A binder for this site on phosphopantetheine adenylyltransferase from Actinomycetota has to satisfy two kinds of chemistry at once. Leucine, isoleucine and methionine side chains offer an oily surface, while nearby glutamines, asparagines, tyrosines and aspartates need polar partners if they are to give up their water.

The target sequence is: MIEPVRAVCPGSFDPITRGHLDIIERAHTVFSEVIVAVGRNTSKNYLFEGDERLELVRESVADIDGVTVEPIDGLLSEFCKEHDASVIVKGVRFGSDFDYELQMGQLNRILSGIETVLLPAGREYGTISSSMLREVAANHGDISPFVTPAVNAAVRSKLGY

The starting design, a 63-residue minibinder, is: MKELIIEMLSHLKNAEEYQFNKLVKKLEAGEELAEDVLTQFKDRMAYFEMLLKAIVKFYRENQ

Computed backbone of the complex, before any changes:
């Protein structure tokens, strides 16, 4: 008898992108419950305030049964224990911090028994990062292919275009 | 037990070394330092401190 496995998808989501949604949805095809953990210890360089980011993420996943959203401001391994989650799922793209994620995955497994699953980004989203997207938006570029309509509107409103 | 702690500390060290090496590689390639490099560093160091505390707690609880 196999118990449901709860997974955590962590990130700052500044903003959440279609690439993030792709990873969240694919994680949900493997794991019956997924918590999207949104970083709340924000630097001054975030585009959106922590509560704003949290709400944008909630809106973006509202129609997906089995996906919930929670803020996180401490260790990911402790968050997983608090929420009875045993798996961390992270997306990786070409040029991503793969070696860093391997080191963190090993540390988290030893420290707390939490496993890390790395999903390759979908082909359509393999080059999109939130930082690249924020840079394009800062120059009033069209980000609509890479975000939901609600996120597009929120970004344009924040930046005055 | 000590071997396990040493392994955990090694993973923590290697993760941060990767981040610094990445920064060095960007500079060697002619890229400018990002304006938010200090903020990114502060965020990583805060998390590094939390992880180090967790490793120390793990050691104390398993003596």
């Amino acid at each position: 008898m196999i118990e449901p496995v709860r997974a955590v998808c962590p990130g700052s989501f500044d903003p959440i992108t279609r690439g993030h949604l792709d990873i969240i949805e694919r994680a949900h095809t493997v794991f019956s419950e997924v918590i999207v953990a949104v970083g709340r210890n924000t630097s001054k360089n975030y585009l959106f305030e922590g509560d704003e980011r949290l709400e944008l993420v909630r809106e973006s996943v509202a129609d997906i049964d089995g996906v919930t959203v929670e803020p996180i401001d401490g260790l990911l391994s402790e968050f997983c224990k608090e929420h009875d989650a045993s798996v961390i799922v992270k997306g990786v793209r070409f040029g991503s911090d793969f070696d860093y994620e391997l080191q963190m995955g090993q540390l988290n497994r030893i420290l707390s028994g939490i496993e890390t699953v790395l999903l390759p980004a979908g082909r359509e989203y393999g080059t999109i990062s939130s930082s690249m997207l924020r840079e394009v938006a800062a120059n009033h570029g069209d980000i609509s292919p890479f975000v939901t309509p609600a996120v597009n509107a929120a970004v344009r409103s924040k930046l005055g275009y | 037990m000590k071997e396990l702690i040493i392994e955990m500390l090694s993973h923590l060290k290697n993760a941060e070394e990767y981040q610094f090496n990445k920064l060095v590689k960007k500079l060697e390639a002619g890229e400018e330092l990002a304006e938010d490099v200090l903020t990114q560093f502060k965020d990583r160091m805060a998390y590094f401190e939390m992880l180090l505390k967790a490793i120390v707690k793990f050691y104390r609880e398993n003596q």

All structures here are computer models, and all binding effects are predicted from them rather than measured. Each trial alters the binder and is compared with the incumbent, the best design so far.

## Trial 1: Position 39

Is p.Thr39Asp, in the binder's second helix, likely to hurt the interaction, given that the threonine rests against the target's Ser43?

No, predicted binding stays about the same, and the starting design remains the incumbent. The aspartate only grazes the target's Ser43 and Asn45, so its charge apparently finds little to do beside this loop.

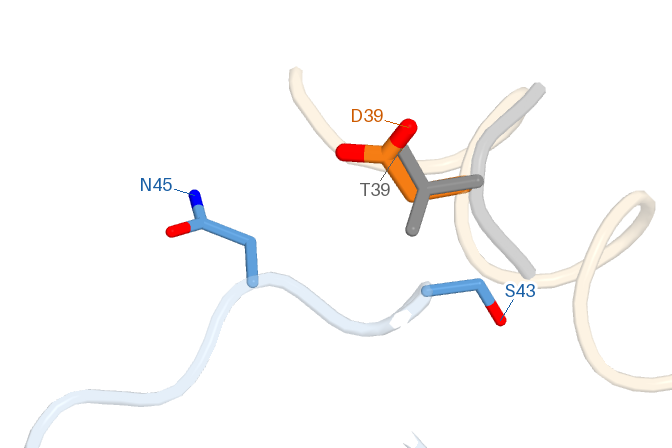
The p.Thr39Asp change, with the old side chain in gray, the new one in orange and target residues Ser43 and Asn45 in blue. In every panel, a dashed line is a polar contact in that particular model; the description keeps to bonds found in a majority of the models.

## Trial 2: Position 11

Is p.His11Gly expected to increase affinity? This first-helix histidine hydrogen-bonds to the target's Gln103 and lies against its Gln106.

No, a decrease is expected, and His11 stays. The variant cannot be placed on the target with confidence. Glycine removes the hydrogen-bonding side chain and tends to loosen helices, and either effect could be responsible.

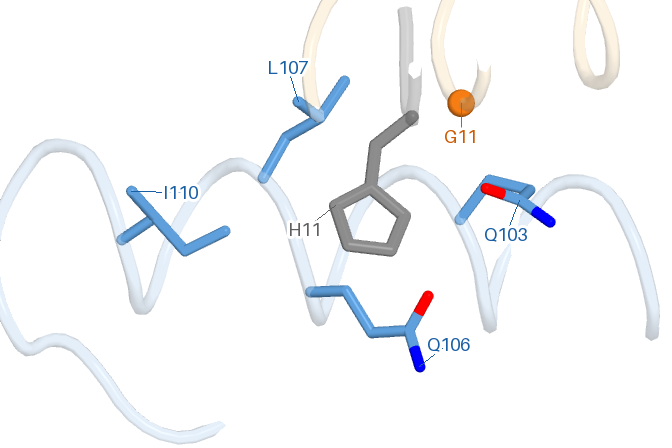
The p.His11Gly change beside target residues Gln103, Gln106, Leu107 and Ile110.

## Trial 3: Positions 55 and 58

What does p.Ile55Leu + p.Phe58Leu do to binding strength? Late in the second helix, the isoleucine touches the target's Leu107 and the phenylalanine its Leu111.

Predicted binding strength decreases, so the pair is dropped. No reliable bound arrangement emerges. Both replacements are still hydrophobic, which suggests that shape matters, but neither can be blamed alone.

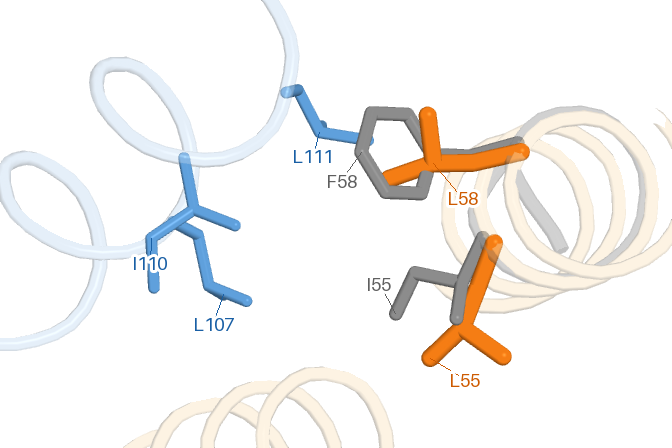
The p.Ile55Leu + p.Phe58Leu pair with target residues Leu107, Ile110 and Leu111.

## Trial 4: Positions 11 and 15

Does p.His11Trp + p.Ala15Tyr reduce affinity? The histidine meets the target's Gln103 and Gln106, and the alanine, a turn further along, its Tyr100 and Gln103.

Yes, predicted affinity falls, and the incumbent stands. The model leaves the binder's placement uncertain. Two large rings may crowd the target's helix, though losing the histidine could be enough.

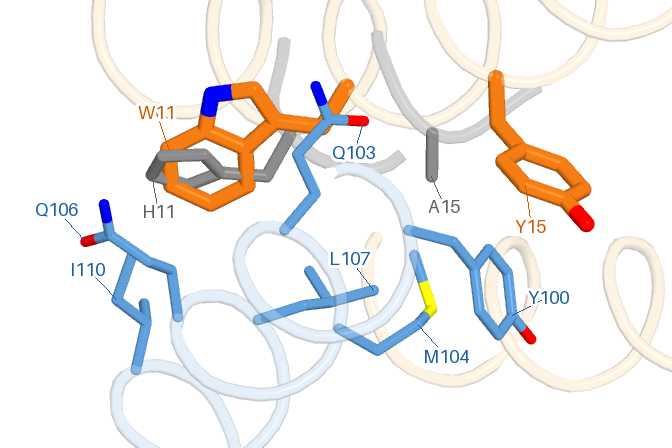
The p.His11Trp + p.Ala15Tyr pair with target residues including Tyr100, Gln103 and Gln106.

## Trial 5: Positions 11 and 55

Is p.His11Met + p.Ile55Trp likely to hurt the interaction? It replaces the histidine bonded to the target's Gln103 and the isoleucine lying on its Leu107.

Yes, the predicted harm is large, and neither change is kept. There is no trustworthy structure to inspect. Methionine cannot reproduce histidine's hydrogen bonding, and tryptophan may be too bulky, but their shares are unknown.

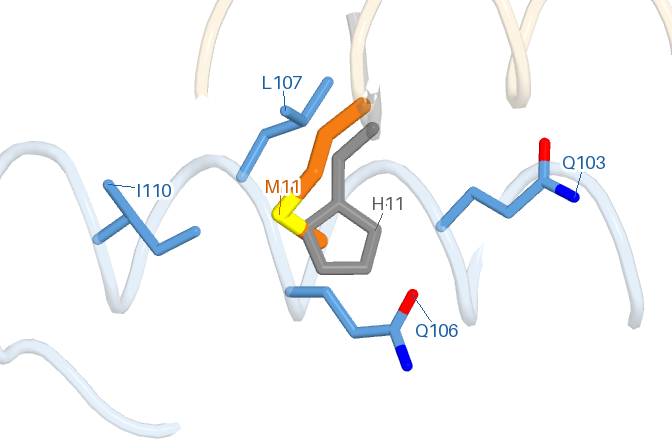
The p.His11Met change near target residues Gln103, Gln106, Leu107 and Ile110.

## Trial 6: Position 15

Is p.Ala15Pro expected to raise affinity, where the alanine sits against the target's Tyr100 and Gln103?

No, a large decrease is expected, so Ala15 remains. The modelled binder finds no dependable position. Proline lacks the backbone amide hydrogen that a helix uses, and probably distorts the first helix where it faces the target.

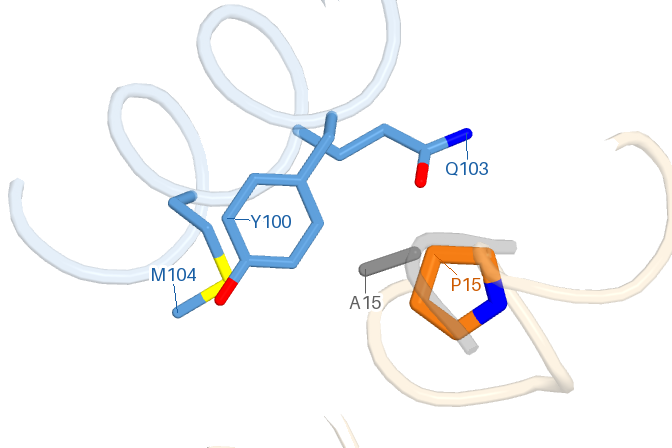
The p.Ala15Pro change with target residues Tyr100, Gln103 and Met104.

## Trial 7: Positions 12 and 51

How does p.Leu12Ser + p.Leu51Tyr affect binding strength? These leucines, one on each helix, both touch the target's Leu107, and the second also reaches its Leu75 and Met104.

Computed binding strength decreases, and both leucines stay. The new contacts cannot be read reliably. A small polar serine and a larger, hydroxyl-bearing tyrosine could each fit this oily patch poorly.

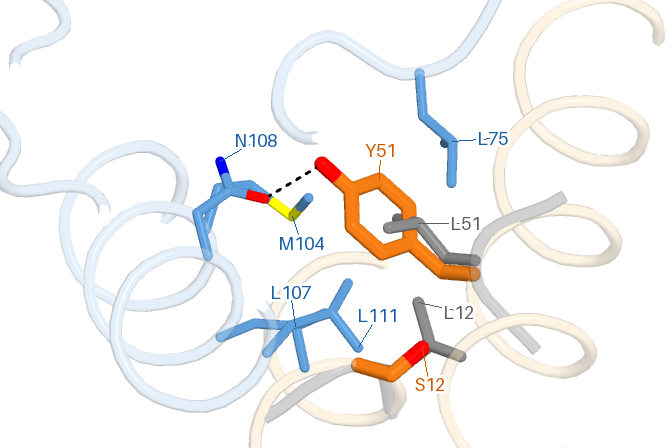
The p.Leu12Ser + p.Leu51Tyr pair with target residues including Leu75, Met104 and Leu107.

## Trial 8: Position 58

Does p.Phe58Lys, replacing a ring that leans on the target's Leu111, reduce affinity?

No, it raises predicted affinity, and Lys58 enters the incumbent. The lysine only brushes the target's Ile110 and Leu111, while the binder's His11 gains contact with the target's Leu107. A flexible, water-friendly side chain here may let the binder settle better, although the lysine's own contacts do not explain the gain.

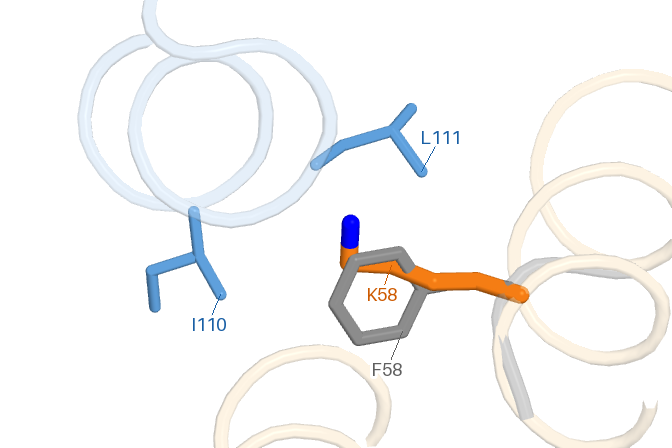
The p.Phe58Lys change beside target residues Ile110 and Leu111.

## Trial 9: Position 12

Is p.Leu12Ile likely to harm the interaction, given that the leucine contacts the target's Leu107?

Yes, binding is predicted to weaken, and Leu12 is retained. Isoleucine still reaches the target's Leu107, but the binder's Leu51 loses the target's Met104. Branching closer to the backbone may shift how the two binder helices sit on the patch.

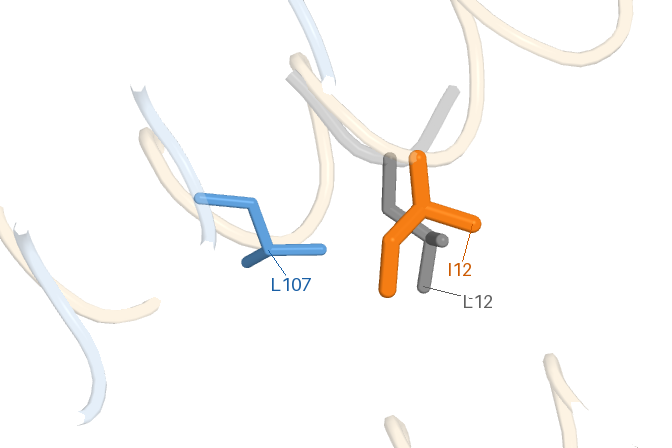
The p.Leu12Ile change next to target residue Leu107.

## Trial 10: Positions 4 and 43

Is p.Leu4Lys + p.Asp43Glu expected to increase affinity? The first-helix leucine rests on the target's Ile110, while the second-helix aspartate scarcely reaches its Asn41 and Ser43.

Yes, an increase is expected, and both changes are carried forward. Lysine keeps the Ile110 contact, and glutamate settles against the target's Asn41. The binder's Asn14 gains a hydrogen bond to the target's Gln103, and the binder's Phe48 now meets the target's Tyr100 and Met104, though the binder's Gln19 loses its hydrogen bond to the target's Asp97. Glutamate's longer reach may help, but the two changes are not separated.

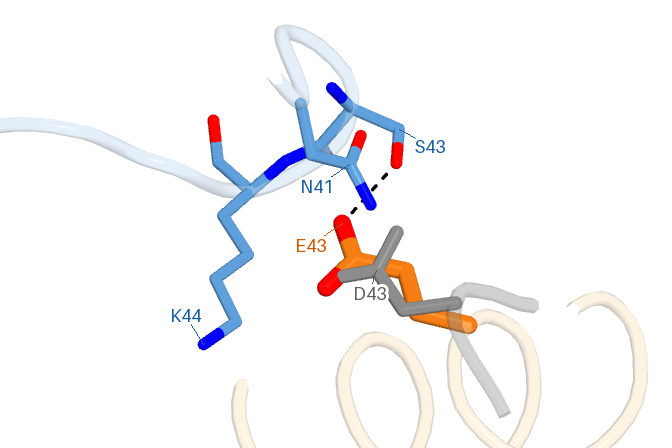
The p.Asp43Glu change with target residues Asn41, Ser43 and Lys44.

## Trial 11: Positions 54 and 55

What is the impact of p.Ala54Leu + p.Ile55Trp? The alanine sits against the target's Leu111, which the isoleucine now just skims.

Predicted binding strength drops sharply, leaving the incumbent in place. No convincing complex forms in the model. Enlarging two adjacent side chains may hold the second helix away from the target.

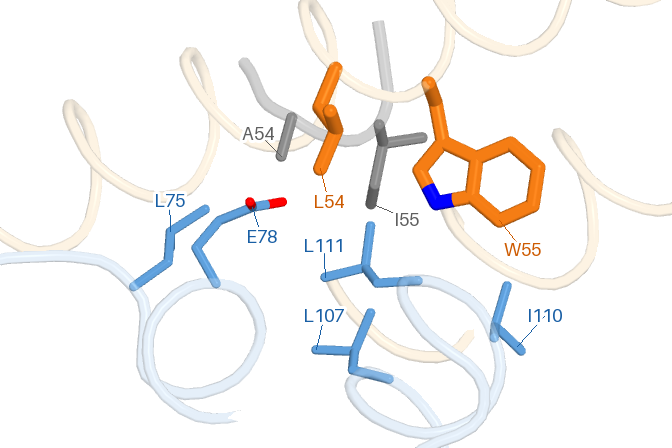
The p.Ala54Leu + p.Ile55Trp pair with target residues including Leu75, Leu107 and Leu111.

## Trial 12: Position 48

Does p.Phe48His lower affinity, where the second-helix phenylalanine lies against the target's Tyr100 and Met104?

No, computed affinity rises, and His48 joins the incumbent. Histidine keeps a ring against the target's Tyr100 and adds a hydrogen bond to it, while giving up Met104. The binder's Arg44 also comes to rest on that tyrosine, and the binder's Asn14 loses its bond to the target's Gln103. A ring with polar nitrogens plausibly suits tyrosine, which is itself both aromatic and polar.

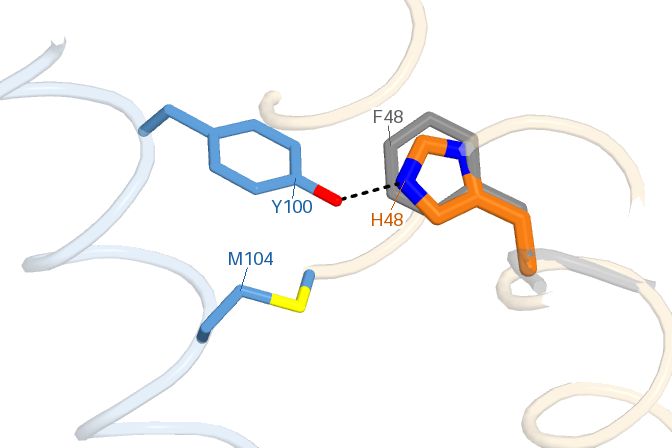
The p.Phe48His change beside target residues Tyr100 and Met104.

## Trial 13: Position 19

Is p.Gln19Trp likely to hurt binding, given that this first-helix glutamine touches the target's Tyr100?

No, the prediction is about the same, and Gln19 stays. Tryptophan contacts the target's Asp97 as well as Tyr100. However, the binder's Asp36 loses a hydrogen bond to the target's Ser131, and the binder's Arg44 loses a salt bridge to the target's Asp97, so gains and losses may cancel.

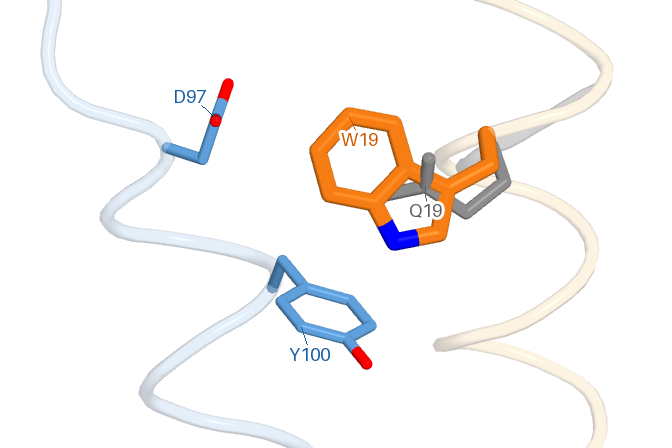
The p.Gln19Trp change with target residues Asp97 and Tyr100.

## Trial 14: Position 15

Is p.Ala15Leu expected to improve affinity? In the incumbent, the alanine touches the target's Tyr100.

No, little difference is expected, and the incumbent is unchanged. Leucine extends to the target's Gln103 and Met104, and the binder's Asn14 regains its bond to that glutamine, but the binder's Leu12 loses the target's Leu107. There seems to be room for leucine, at the price of contact nearby.

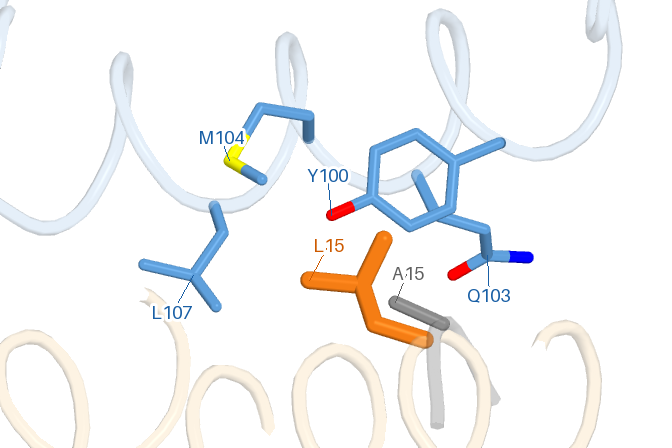
The p.Ala15Leu change among target residues Tyr100, Gln103, Met104 and Leu107.

## Trial 15: Position 8

How does p.Met8Phe alter binding strength, where the first-helix methionine lies across the target's Ile110 and Leu111?

Modelled binding strength falls greatly, so Met8 is kept. The ring touches both residues and the target's Leu107, and the binder's Ala15 gains the target's Gln103. Yet the binder's Lys4 leaves the target's Ile110, and the binder's Asp36 and Thr39 lose hydrogen bonds to the target's Ser131 and Asn45, respectively. A rigid ring may tilt the binder where flexible methionine adapts.

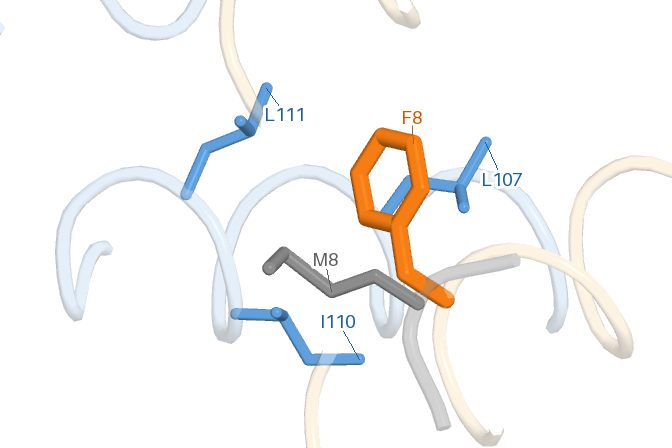
The p.Met8Phe change with target residues Leu107, Ile110 and Leu111.

## Trial 16: Position 55

Does p.Ile55Glu reduce affinity? The isoleucine now makes only glancing contact with the target's Leu107.

Yes, predicted affinity falls steeply, and Ile55 remains. Glutamate lies against the target's Leu111. Among other shifts, the binder's Met8 trades the target's Ile110 for Leu107, and the target's Met104 passes from the binder's Leu51 to its His48. The likely cost is stripping water from a charged group beside oily side chains.

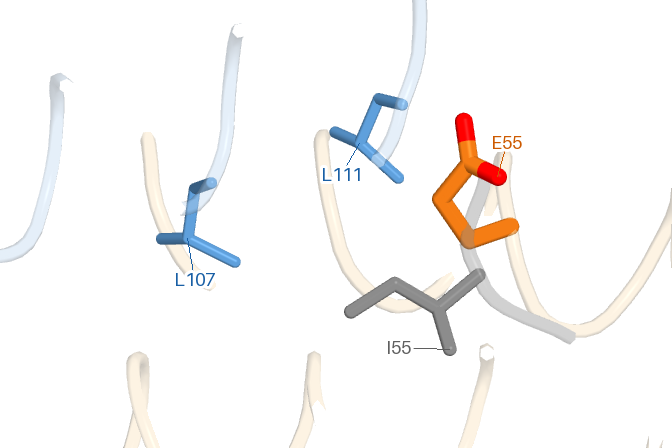
The p.Ile55Glu change near target residues Leu107 and Leu111.

## Trial 17: Position 4

Is p.Lys4Phe likely to damage the interaction, given that the lysine rests on the target's Ile110?

No, predicted binding holds roughly steady, and Lys4 stays. Phenylalanine makes the same contact, which suggests that either a ring or lysine's hydrocarbon stem can supply it.

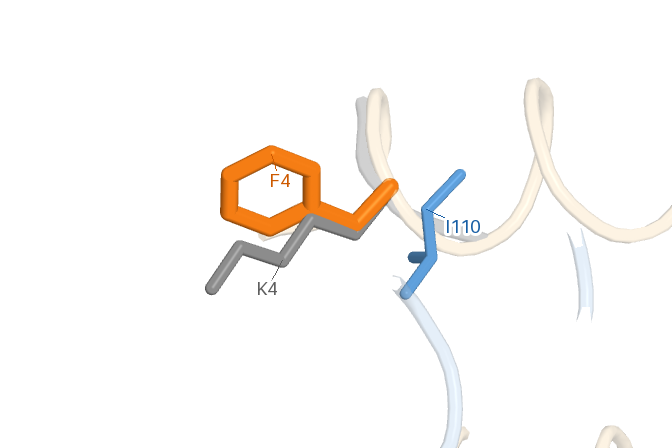
The p.Lys4Phe change next to target residue Ile110.

## Trial 18: Position 50

Is p.Met50Lys expected to increase affinity, where the second-helix methionine covers the target's loop residues Gly74 and Leu75?

No, essentially no difference is expected, so Met50 remains. Lysine keeps the Leu75 contact and hydrogen-bonds to the backbone of the target's Asp73, perhaps offsetting the loss of Gly74.

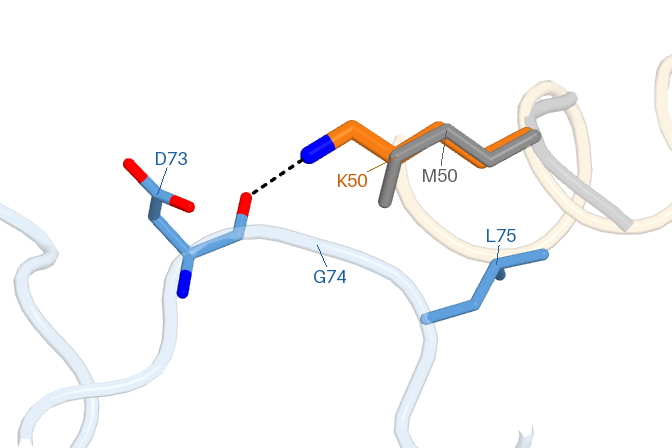
The p.Met50Lys change with target residues Asp73, Gly74 and Leu75.

## Trial 19: Positions 4 and 11

What does p.Lys4Leu + p.His11Ser do to binding strength? The lysine touches the target's Ile110, while the histidine bonds to its Gln103 and lies against its Gln106 and Leu107.

Predicted binding strength decreases, and the incumbent stands. Leucine keeps the Ile110 contact, but serine retains only Leu107. The binder's Glu43 gains a hydrogen bond to the target's Asn41. The lost histidine is the likelier cause, given trials 2 and 17, although this pair does not isolate it.

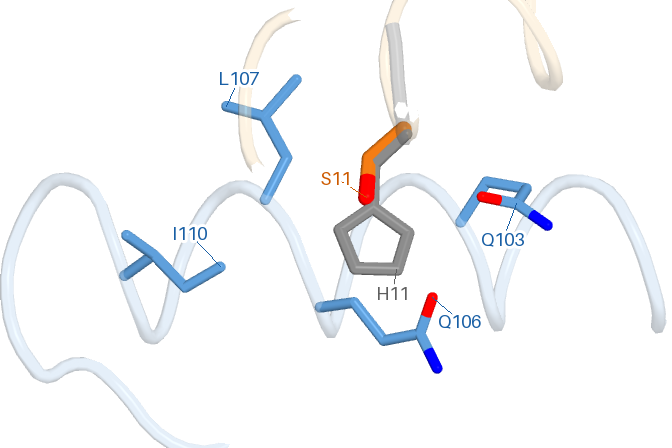
The p.His11Ser change beside target residues Gln103, Gln106, Leu107 and Ile110.

## The resulting design

The best design overall carries p.Leu4Lys + p.Asp43Glu + p.Phe48His + p.Phe58Lys. Its interface is modelled with confidence, and it is predicted to bind far better than the start.

Its sequence is: MKEKIIEMLSHLKNAEEYQFNKLVKKLEAGEELAEDVLTQFKERMAYHEMLLKAIVKKYRENQ

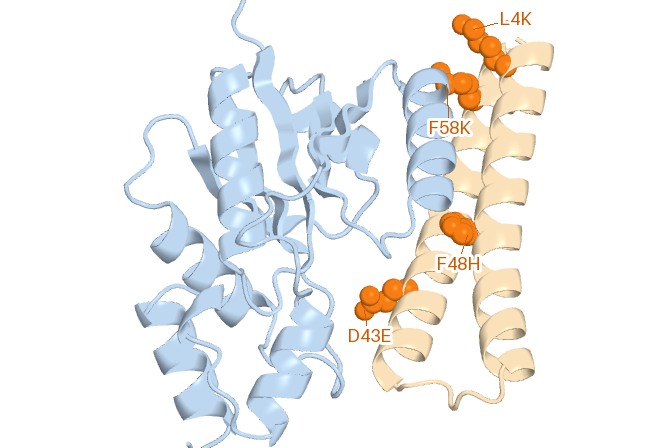
The whole final complex, with the target in pale blue, the binder in pale orange and the side chains that differ from the start as orange spheres.

## What this target wants

The predictions favor aliphatic side chains of well-matched shape over the target's Leu75, Met104, Leu107, Ile110 and Leu111. The binder's Met8, Leu12, Leu51 and Ala54 supply them, with Ile55 alongside.

Around that patch, they favor rings that also form hydrogen bonds: binder His11 for target Gln103, and binder His48 for target Tyr100. In the final model, binder Tyr18, Lys22 and Arg44 engage target Asp97, binder Glu43 bonds to target Tyr46, and binder Tyr47 bonds to the backbone of target Leu76, though none of these is tested alone. Lysine is preferred to phenylalanine at binder position 58, while positions 4, 15, 19, 39 and 50 each accept an alternative with little predicted effect.

In the binder, the predictions argue against replacing His11 and against phenylalanine at 8, isoleucine at 12, proline at 15, a negative charge at 55, or added bulk at 54 and 55 together. A side chain that touches more of the target can still dislodge contacts elsewhere, so each change is best judged across the whole interface.